# Designing a two-helix minibinder against an ABM domain-containing protein

An arginine on a loop, flanked by a proline and a run of alanines, is the most distinctive residue of the site examined here. It belongs to the target, an ABM domain-containing protein from Actinomycetes, and the sequence used may be just one domain of that protein. The binder is a minibinder of 63 residues whose two helices are joined by a short loop. Nothing here is measured: the structures are predicted, and every verdict on binding is computed from their interfaces.

Target sequence: MIRTILTFTPDPAAIEEIERIYAAGDVLAYSLEQTRALASELAVDIDDPEHPEIVVTALWPDEAAYQEWLDHPRRAAAAPGLPELVGPVGAARRYEVRQRVVKAEDQSVRHDV

Starting binder: SEEEEAEALLAAWMIEDMADLIERMKRNGVTDPKEIFEKLKLLLEYYAKDREENLEKVKKELQ

Here is the predicted structure of the unmutated complex.
């Protein structure tokens, strides 16, 4: 199981438009629909508003699943206008998931790894 | 010709991506015509700017 983290360090003034691009185009859902991705999130830094990070994270069953997304011929078309705000969108940093625990709706916890 | 087939498929990709983008925006509550138009314009500008790169991708798909 692989977690990917894609990090942007945009101008603070660009944060809302970056979020708008992802929301308006439903880009995270498009990625999940087009791939074997299990989950994805966009999160904005709340600690440093003057130099904020935006992270786009995803969870994949294996590295091959992430590679299929990177090789998806229409990946760049999913978020038009994004490179103008963050520069060329490259590959995310990849982490092998060694431990993963989730809480179910009944408040029990489940170990997924 | 193979080049004519690639150009036709690239045009089809553009049309499909426009329709798909509209559908994704609408299901996510984005229905303002001005905003839809702006996002479609950015998509077409992407295809115009990266035409040769996308044409190579299309040719690879035809193999």
């Amino acid at each position: 199981m692989i977690r990917t983290i894609l990090t942007f360090t945009p101008d603070p003034a660009a944060i809302e438009e970056i979020e708008r691009i992802y929301a308006a185009g439903d880009v995270l859902a498009y990625s999940l629909e087009q791939t074997r991705a299990l989950a994805s999130e966009l999160a904005v830094d709340i600690d440093d508003p003057e130099h904020p990070e935006i992270v786009v994270t995803a969870l994949w069953p294996d590295e091959a699943a992430y590679q299929e997304w990177l090789d998806h011929p229409r990946r760049a078309a999913a978020a038009p206008g994004l490179p103008e705000l963050v520069g060329p969108v490259g590959a995310a940093r990849r982490y092998e998931v060694r431990q993963r625990v989730v809480k179910a709706e009944d408040q029990s916890v489940r170990h997924d790894v | 010709s193979e080049e004519e087939e690639a150009e036709a498929l690239l045009a089809a990709w553009m049309i499909e991506d426009m329709a798909d983008l509209i559908e994704r925006m609408k299901r996510n509550g984005v229905t303002d015509p001005k905003e839809i138009f702006e996002k479609l314009k950015l998509l077409l500008e992407y295809y115009a700017k990266d035409r040769e790169e996308n044409l190579e991708k299309v040719k690879k798909e035809l193999q």

The arginine is target R74, and in the starting model it forms salt bridges with E16 and D17 of the binder's first helix, beside binder W13. Farther along, that helix crosses the target's stretch from A23 to D26. The binder's second helix lies over target A76, A77, P80 and G81, and its charged side chains reach target E17 and R20. Each variant is made from the running best, initially the starting binder, and compared with it.

## The second helix and the turn before it

The first variant replaces L with Y at position 43, in the binder's second helix, and is a poorer predicted binder. L43 rests against target A77 and P80, whereas the tyrosine variant cannot be placed reliably on the target. A plausible inference is that this shallow nonpolar surface accommodates leucine more readily than a longer, rigid ring bearing a hydroxyl.

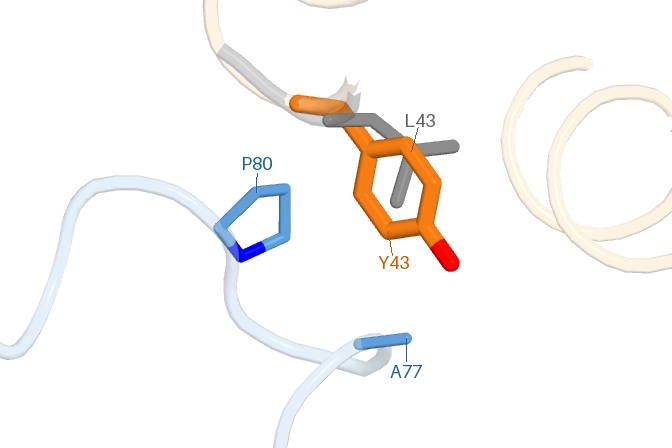
L to Y at binder position 43, laid onto the earlier design's pose near target A77 and P80, with the old side chain gray, the new one orange and target residues blue. Dashes in these pictures mark polar contacts in a single prediction; some don't hold up in repeat predictions, and the text doesn't count them.

Combining E to D at position 35 with K to V at position 57 lowers predicted affinity. Binder E35 forms a salt bridge with target R20, while binder K57 lies against target P73 and hydrogen-bonds to its backbone. Aspartate has less reach, and valine has no side-chain donor. The variant's pose is uncertain, however, and neither replacement can be singled out.

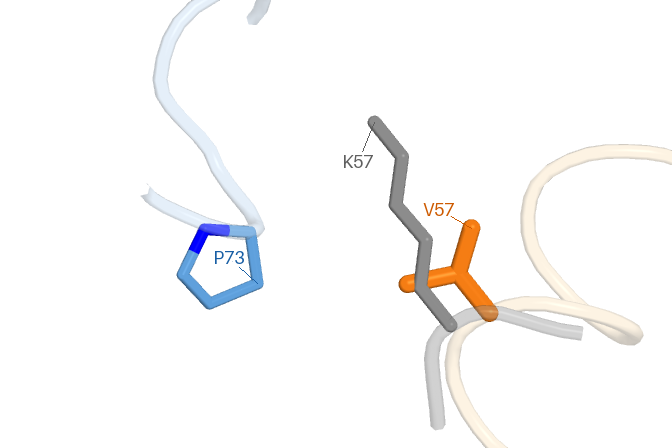
K to V at binder position 57, with target P73.

Replacing N with R at position 28, at the end of the first helix, brings a large predicted gain. The asparagine touches target D26 and hydrogen-bonds to the backbone of target A23. The arginine lies along both residues and forms a salt bridge with D26, although binder R24 loses some contact with target G25. Its length and charge probably suit this acidic loop. The variant becomes the running best.

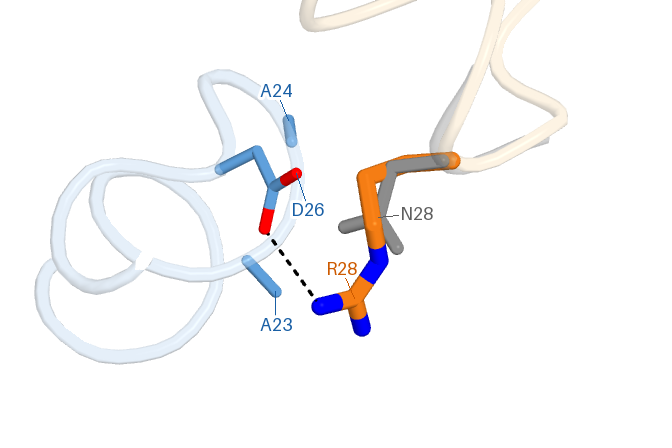
N to R at binder position 28, with target A23, A24 and D26.

E to A at position 35 is predicted to be deleterious. Alanine cannot maintain the salt bridge to target R20 and makes no lasting contact of its own. Elsewhere, binder L42 leaves target G81 and binder R24 gains contact with target D26. The missing charge pair is the simplest explanation for the outcome.

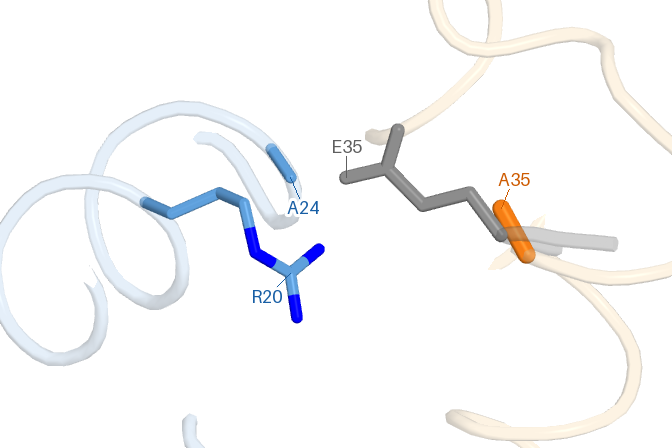
E to A at binder position 35, with target R20 and A24.

## The face of the first helix and its neighbors

Predicted affinity falls sharply with D to R at position 17. The binder's aspartate pairs with target R74, and after the replacement no dependable pose emerges. Reversing the charge presumably removes an attraction and introduces a repulsion, while also demanding room for a much longer side chain.

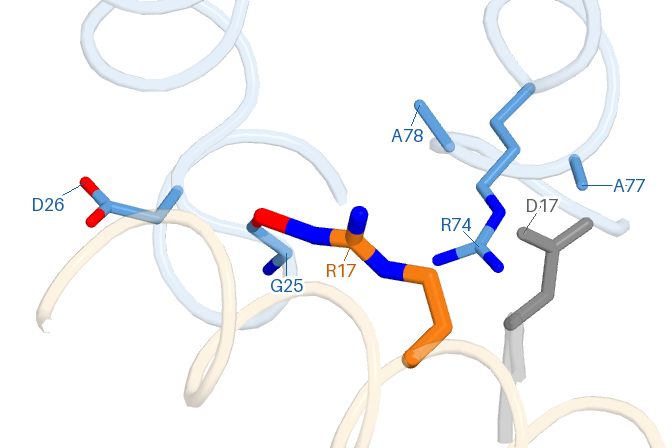
D to R at binder position 17, with target G25, D26, R74, A77 and A78.

The next variant pairs L to Y at position 21 with K to F at position 39, and it is a better predicted binder. In the first helix, L21 only grazes target G25 and P80, but tyrosine settles against both. In the second, K39 touches target I21 and forms a salt bridge with target E17; phenylalanine gives up that bridge and covers target R20, I21 and A24. Binder R24 regains its contact with G25, and binder M25 forms a backbone hydrogen bond with target A24.

Flat rings suit a surface of small residues and exposed aliphatic carbon, so better coverage is a reasonable explanation, though the credit cannot be divided. Both replacements enter the running best.

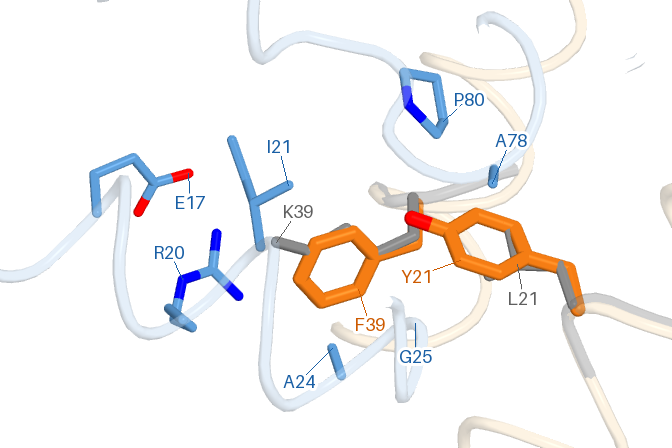
L to Y at binder position 21 and K to F at position 39, with target E17, R20, I21, A24, G25, A78 and P80.

Y to W at position 21 causes a large predicted loss. Tyrosine fits against target G25 and P80, but the tryptophan variant has no trustworthy placement. The broader double ring may be too much for the space between the two chains.

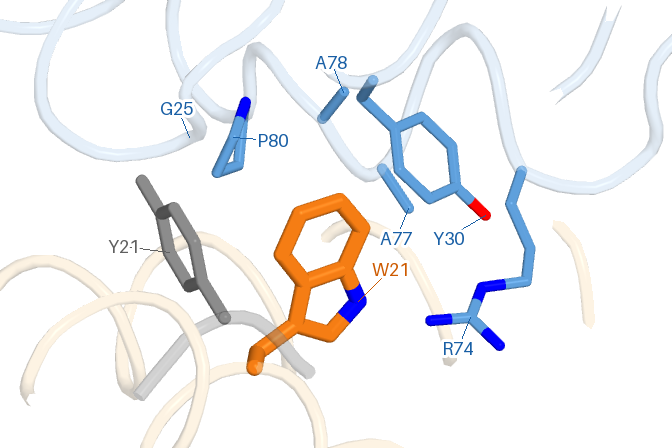
Y to W at binder position 21, with target G25, Y30, R74, A77, A78 and P80.

Together, R to V at position 28 and E to L at position 61 are predicted to be neutral. Valine gives up the salt bridge to target D26, as well as the backbone hydrogen bond to target A23 that arginine makes in the running best, and instead touches target A24 and D26. Binder M25 loses its hold on A24. Near the binder's C-terminus, E61 only brushes target P73, and leucine makes no stable contact. The contacts do not explain why so little changes, and the two replacements may offset each other. Neither is retained.

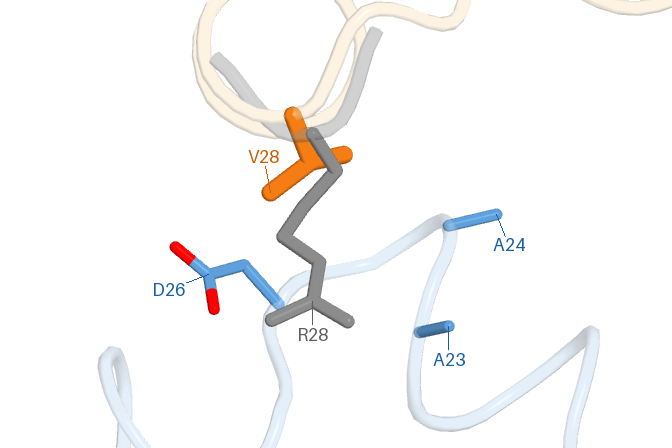
R to V at binder position 28, with target A23, A24 and D26.

The conservative replacement of D with E at position 17 yields a poorer predicted binder. Glutamate keeps the salt bridge to target R74 and also leans against that side chain. However, binder V30 loses contact with target A24, and binder K57 loses its hydrogen bond to target P73. The extra methylene may shift the binder slightly, suggesting that length matters here as well as charge.

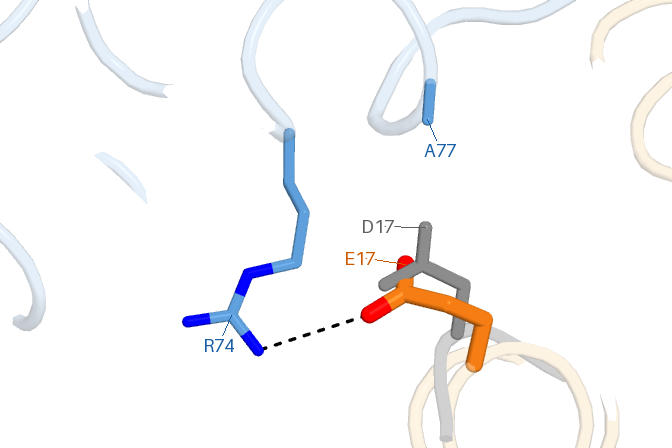
D to E at binder position 17, with target R74 and A77.

## The second helix along the alanine-rich surface

A variant carrying E to Y at position 35 and Y to L at position 46 has lower predicted affinity. Tyrosine at 35 loses the salt bridge to target R20 and finds no other partner, while leucine at 46 preserves the contacts with target A76 and A77. Binder M25 disengages from target A24, and binder R24 gains a hydrogen bond to the backbone of target A78. The outcome agrees with that of alanine at 35, but leaves the effect of leucine unresolved.

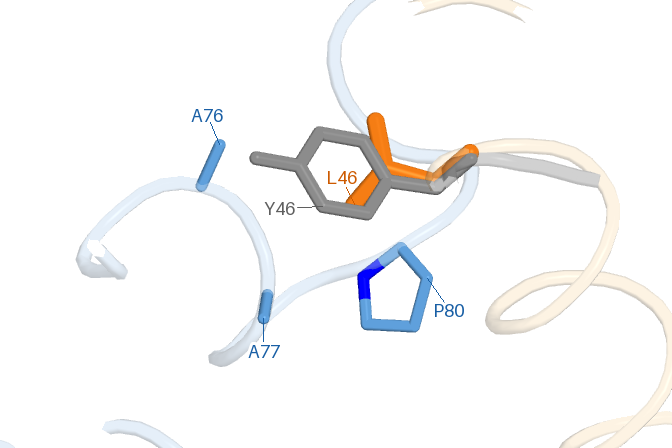
Y to L at binder position 46, with target A76, A77 and P80.

L to E at position 43, together with N to L at position 54, is predicted to be strongly deleterious. Glutamate still lies against target A77 and P80, but neither can compensate its charge, so shielding it from water is probably costly. Binder N54 skims target P73, whereas leucine has no persistent contact. Binder K57 also lets go of P73, and binder M25 moves off target A24, while binder E16 gains contact with target R74. Either replacement could contribute to the loss.

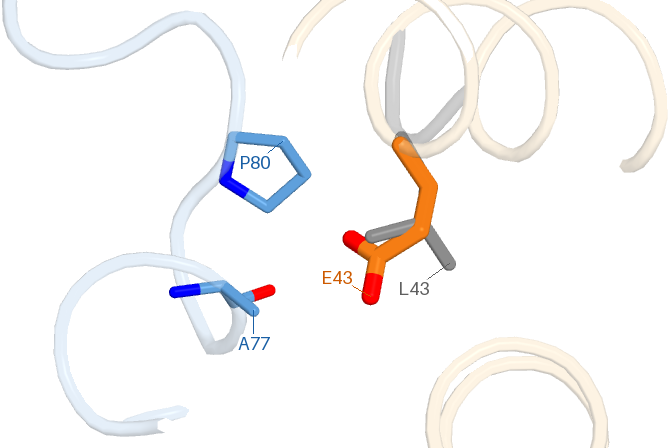
L to E at binder position 43, with target A77 and P80.

With E to D at position 35 and Y to Q at position 46, the result is a predicted loss. The shorter acid no longer holds target R20. Glutamine only grazes target A76, P80, G81 and P83, where tyrosine sits firmly on A76 and A77, and binder M25 again loses contact with target A24. Reduced reach and reduced nonpolar coverage are both plausible causes.

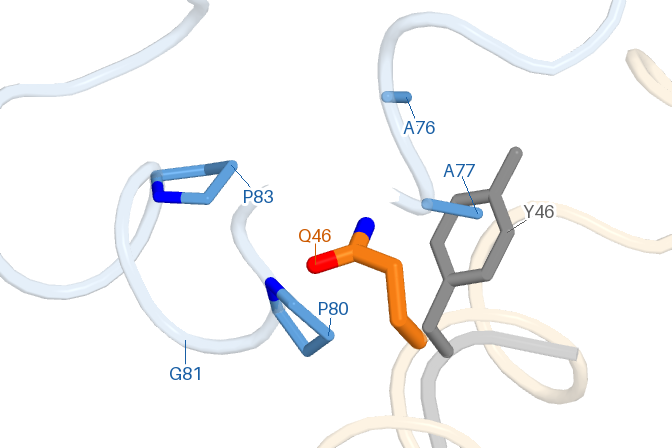
Y to Q at binder position 46, with target A76, A77, P80, G81 and P83.

## Around target A24 and P80

Replacing R with Y at position 28 lowers predicted affinity. The ring stays against target A23 and D26 but forms neither the backbone hydrogen bond nor the salt bridge. Target A24 gains contact with binder Y21 and loses it with binder V30. Since the valine-containing variant is predicted to be neutral, charge may be only part of the explanation; a rigid ring may also fit awkwardly here.

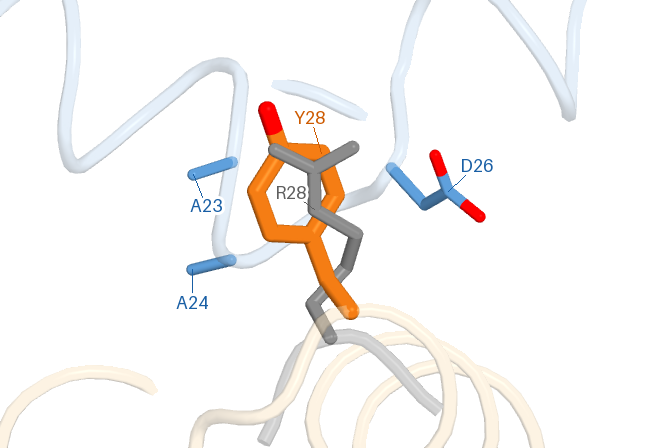
R to Y at binder position 28, with target A23, A24 and D26.

F to Y at position 39 leaves predicted affinity about the same. Of the phenylalanine's partners, target R20, I21 and A24, tyrosine retains only A24, and the salt bridge from binder E35 to R20 disappears. These contacts do not account for the unchanged outcome, and they caution against treating that bridge as indispensable. The running best keeps phenylalanine.

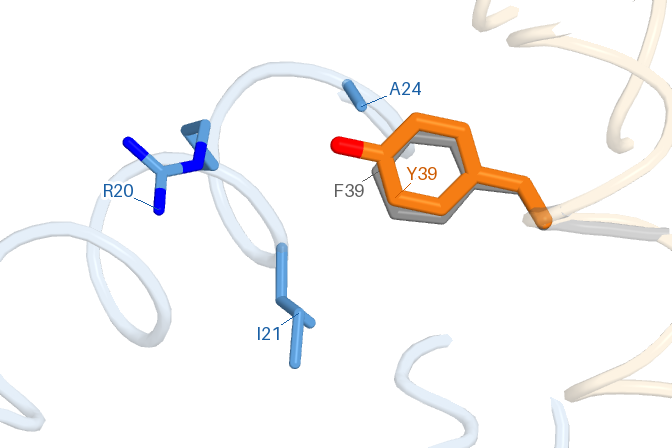
F to Y at binder position 39, with target R20, I21 and A24.

L to I at position 42 is predicted to be neutral. Both side chains rest on target P80 from the second helix, which suggests that the proline ring accepts either branching pattern. Leucine stays in the running best.

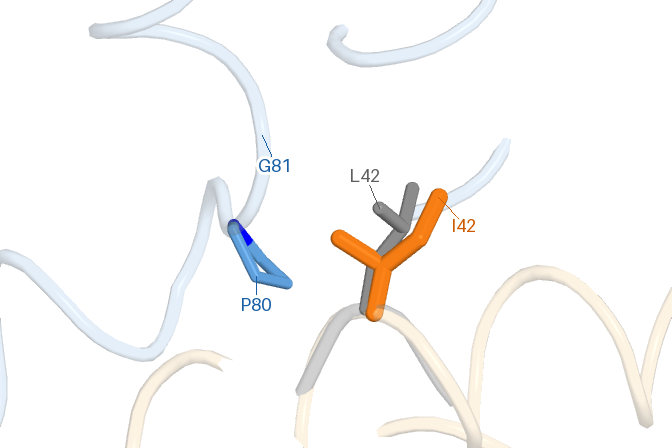
L to I at binder position 42, with target P80 and G81.

## The charged contacts and the middle of the second helix

The variant with D to E at position 17 and L to M at position 42 is a poorer predicted binder. Methionine keeps the contact with target P80, and glutamate still pairs with target R74. As with glutamate alone, binder V30 leaves target A24 and binder K57 loses its hydrogen bond to target P73; binder E16 now loses its bridge to R74 too. The recurring pattern points to position 17, although methionine is not tested separately.

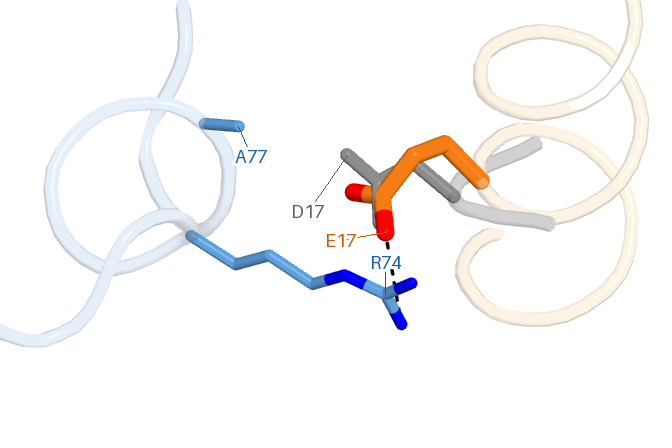
D to E at binder position 17, with target R74 and A77.

R to H at position 28 produces a large predicted loss. Histidine touches target A23 and hydrogen-bonds to target D26, but the salt bridge and the bond to the A23 backbone are gone, and binder V30 leaves target A24. As with tyrosine, a mostly uncharged ring seems a poor substitute for flexible arginine, though the contacts do not explain the greater penalty.

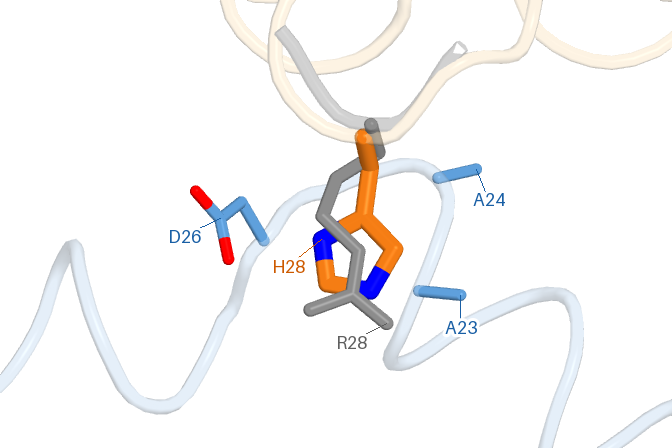
R to H at binder position 28, with target A23, A24 and D26.

Predicted affinity is much lower after F to V at position 39. Phenylalanine spans target R20, I21 and A24, while the valine variant gives no reliable arrangement of the complex. Valine is probably too short to cover this patch, and it is also less favorable in a helix. Given that tyrosine is tolerated, hydrophobicity without size appears insufficient.

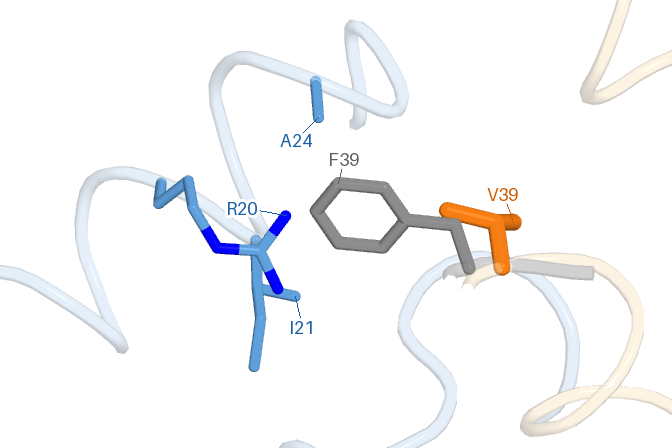
F to V at binder position 39, with target R20, I21 and A24.

D to N at position 50, in the second helix, is predicted to be beneficial. Neither side chain makes a sustained contact with the target, so direct interactions do not explain the gain. Removing a negative charge could alter longer-range electrostatics or the binder's own conformation, but this is conjecture. The variant becomes the running best.

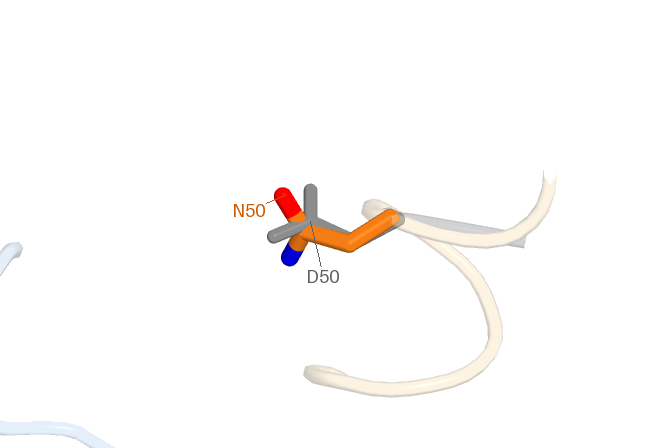
D to N at binder position 50, with no target residue close enough to be drawn.

## The overall best design

That variant is the best design overall, and a far better predicted binder than the start. It carries L to Y at position 21, N to R at position 28, K to F at position 39 and D to N at position 50.

Final binder: SEEEEAEALLAAWMIEDMADYIERMKRRGVTDPKEIFEFLKLLLEYYAKNREENLEKVKKELQ

Its interface is predicted with confidence. The model also shows salt bridges from binder E38 to target R20 and from binder K49 to target E84, and contact between binder Y47 and target A77, none of which is tested by replacement.

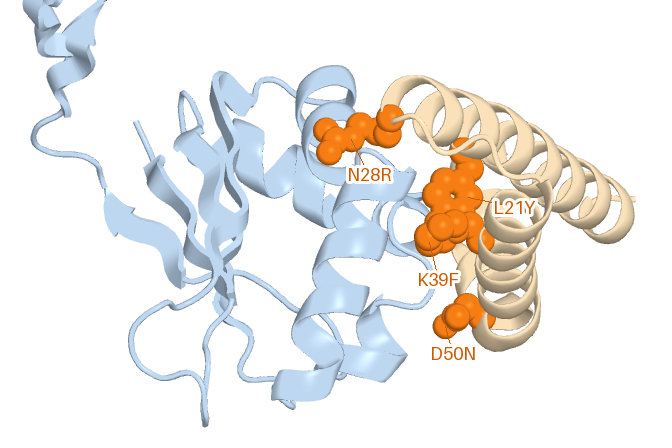
The whole final complex, with the target pale blue, the binder pale orange and side chains that differ from the start as orange spheres.

## What the target wants from a binder

The predictions favor complementary charges of suitable length. Target R74 is best served by aspartate at binder position 17, with glutamate poorer and arginine much poorer. Target D26 favors arginine at binder position 28, where tyrosine and especially histidine should be avoided; valine is tolerated in the one pairing tested. Glutamate at binder position 35 reaches target R20, and every variant that replaces it has lower predicted affinity.

On the nonpolar surface, the predictions favor side chains matched to the available space. Binder position 21 suits tyrosine, but not tryptophan, against target G25 and P80. Position 39 takes phenylalanine or tyrosine near target A24, while valine appears too small. Position 42 accepts leucine or isoleucine on target P80. Position 43 is best left as leucine over target A77 and P80, avoiding tyrosine and probably a buried charge.

The evidence for keeping binder Y46 on target A76 and A77, and binder K57 on target P73, is weaker because their replacements come only in pairs. Outside the direct contacts, the predictions favor asparagine over aspartate at binder position 50.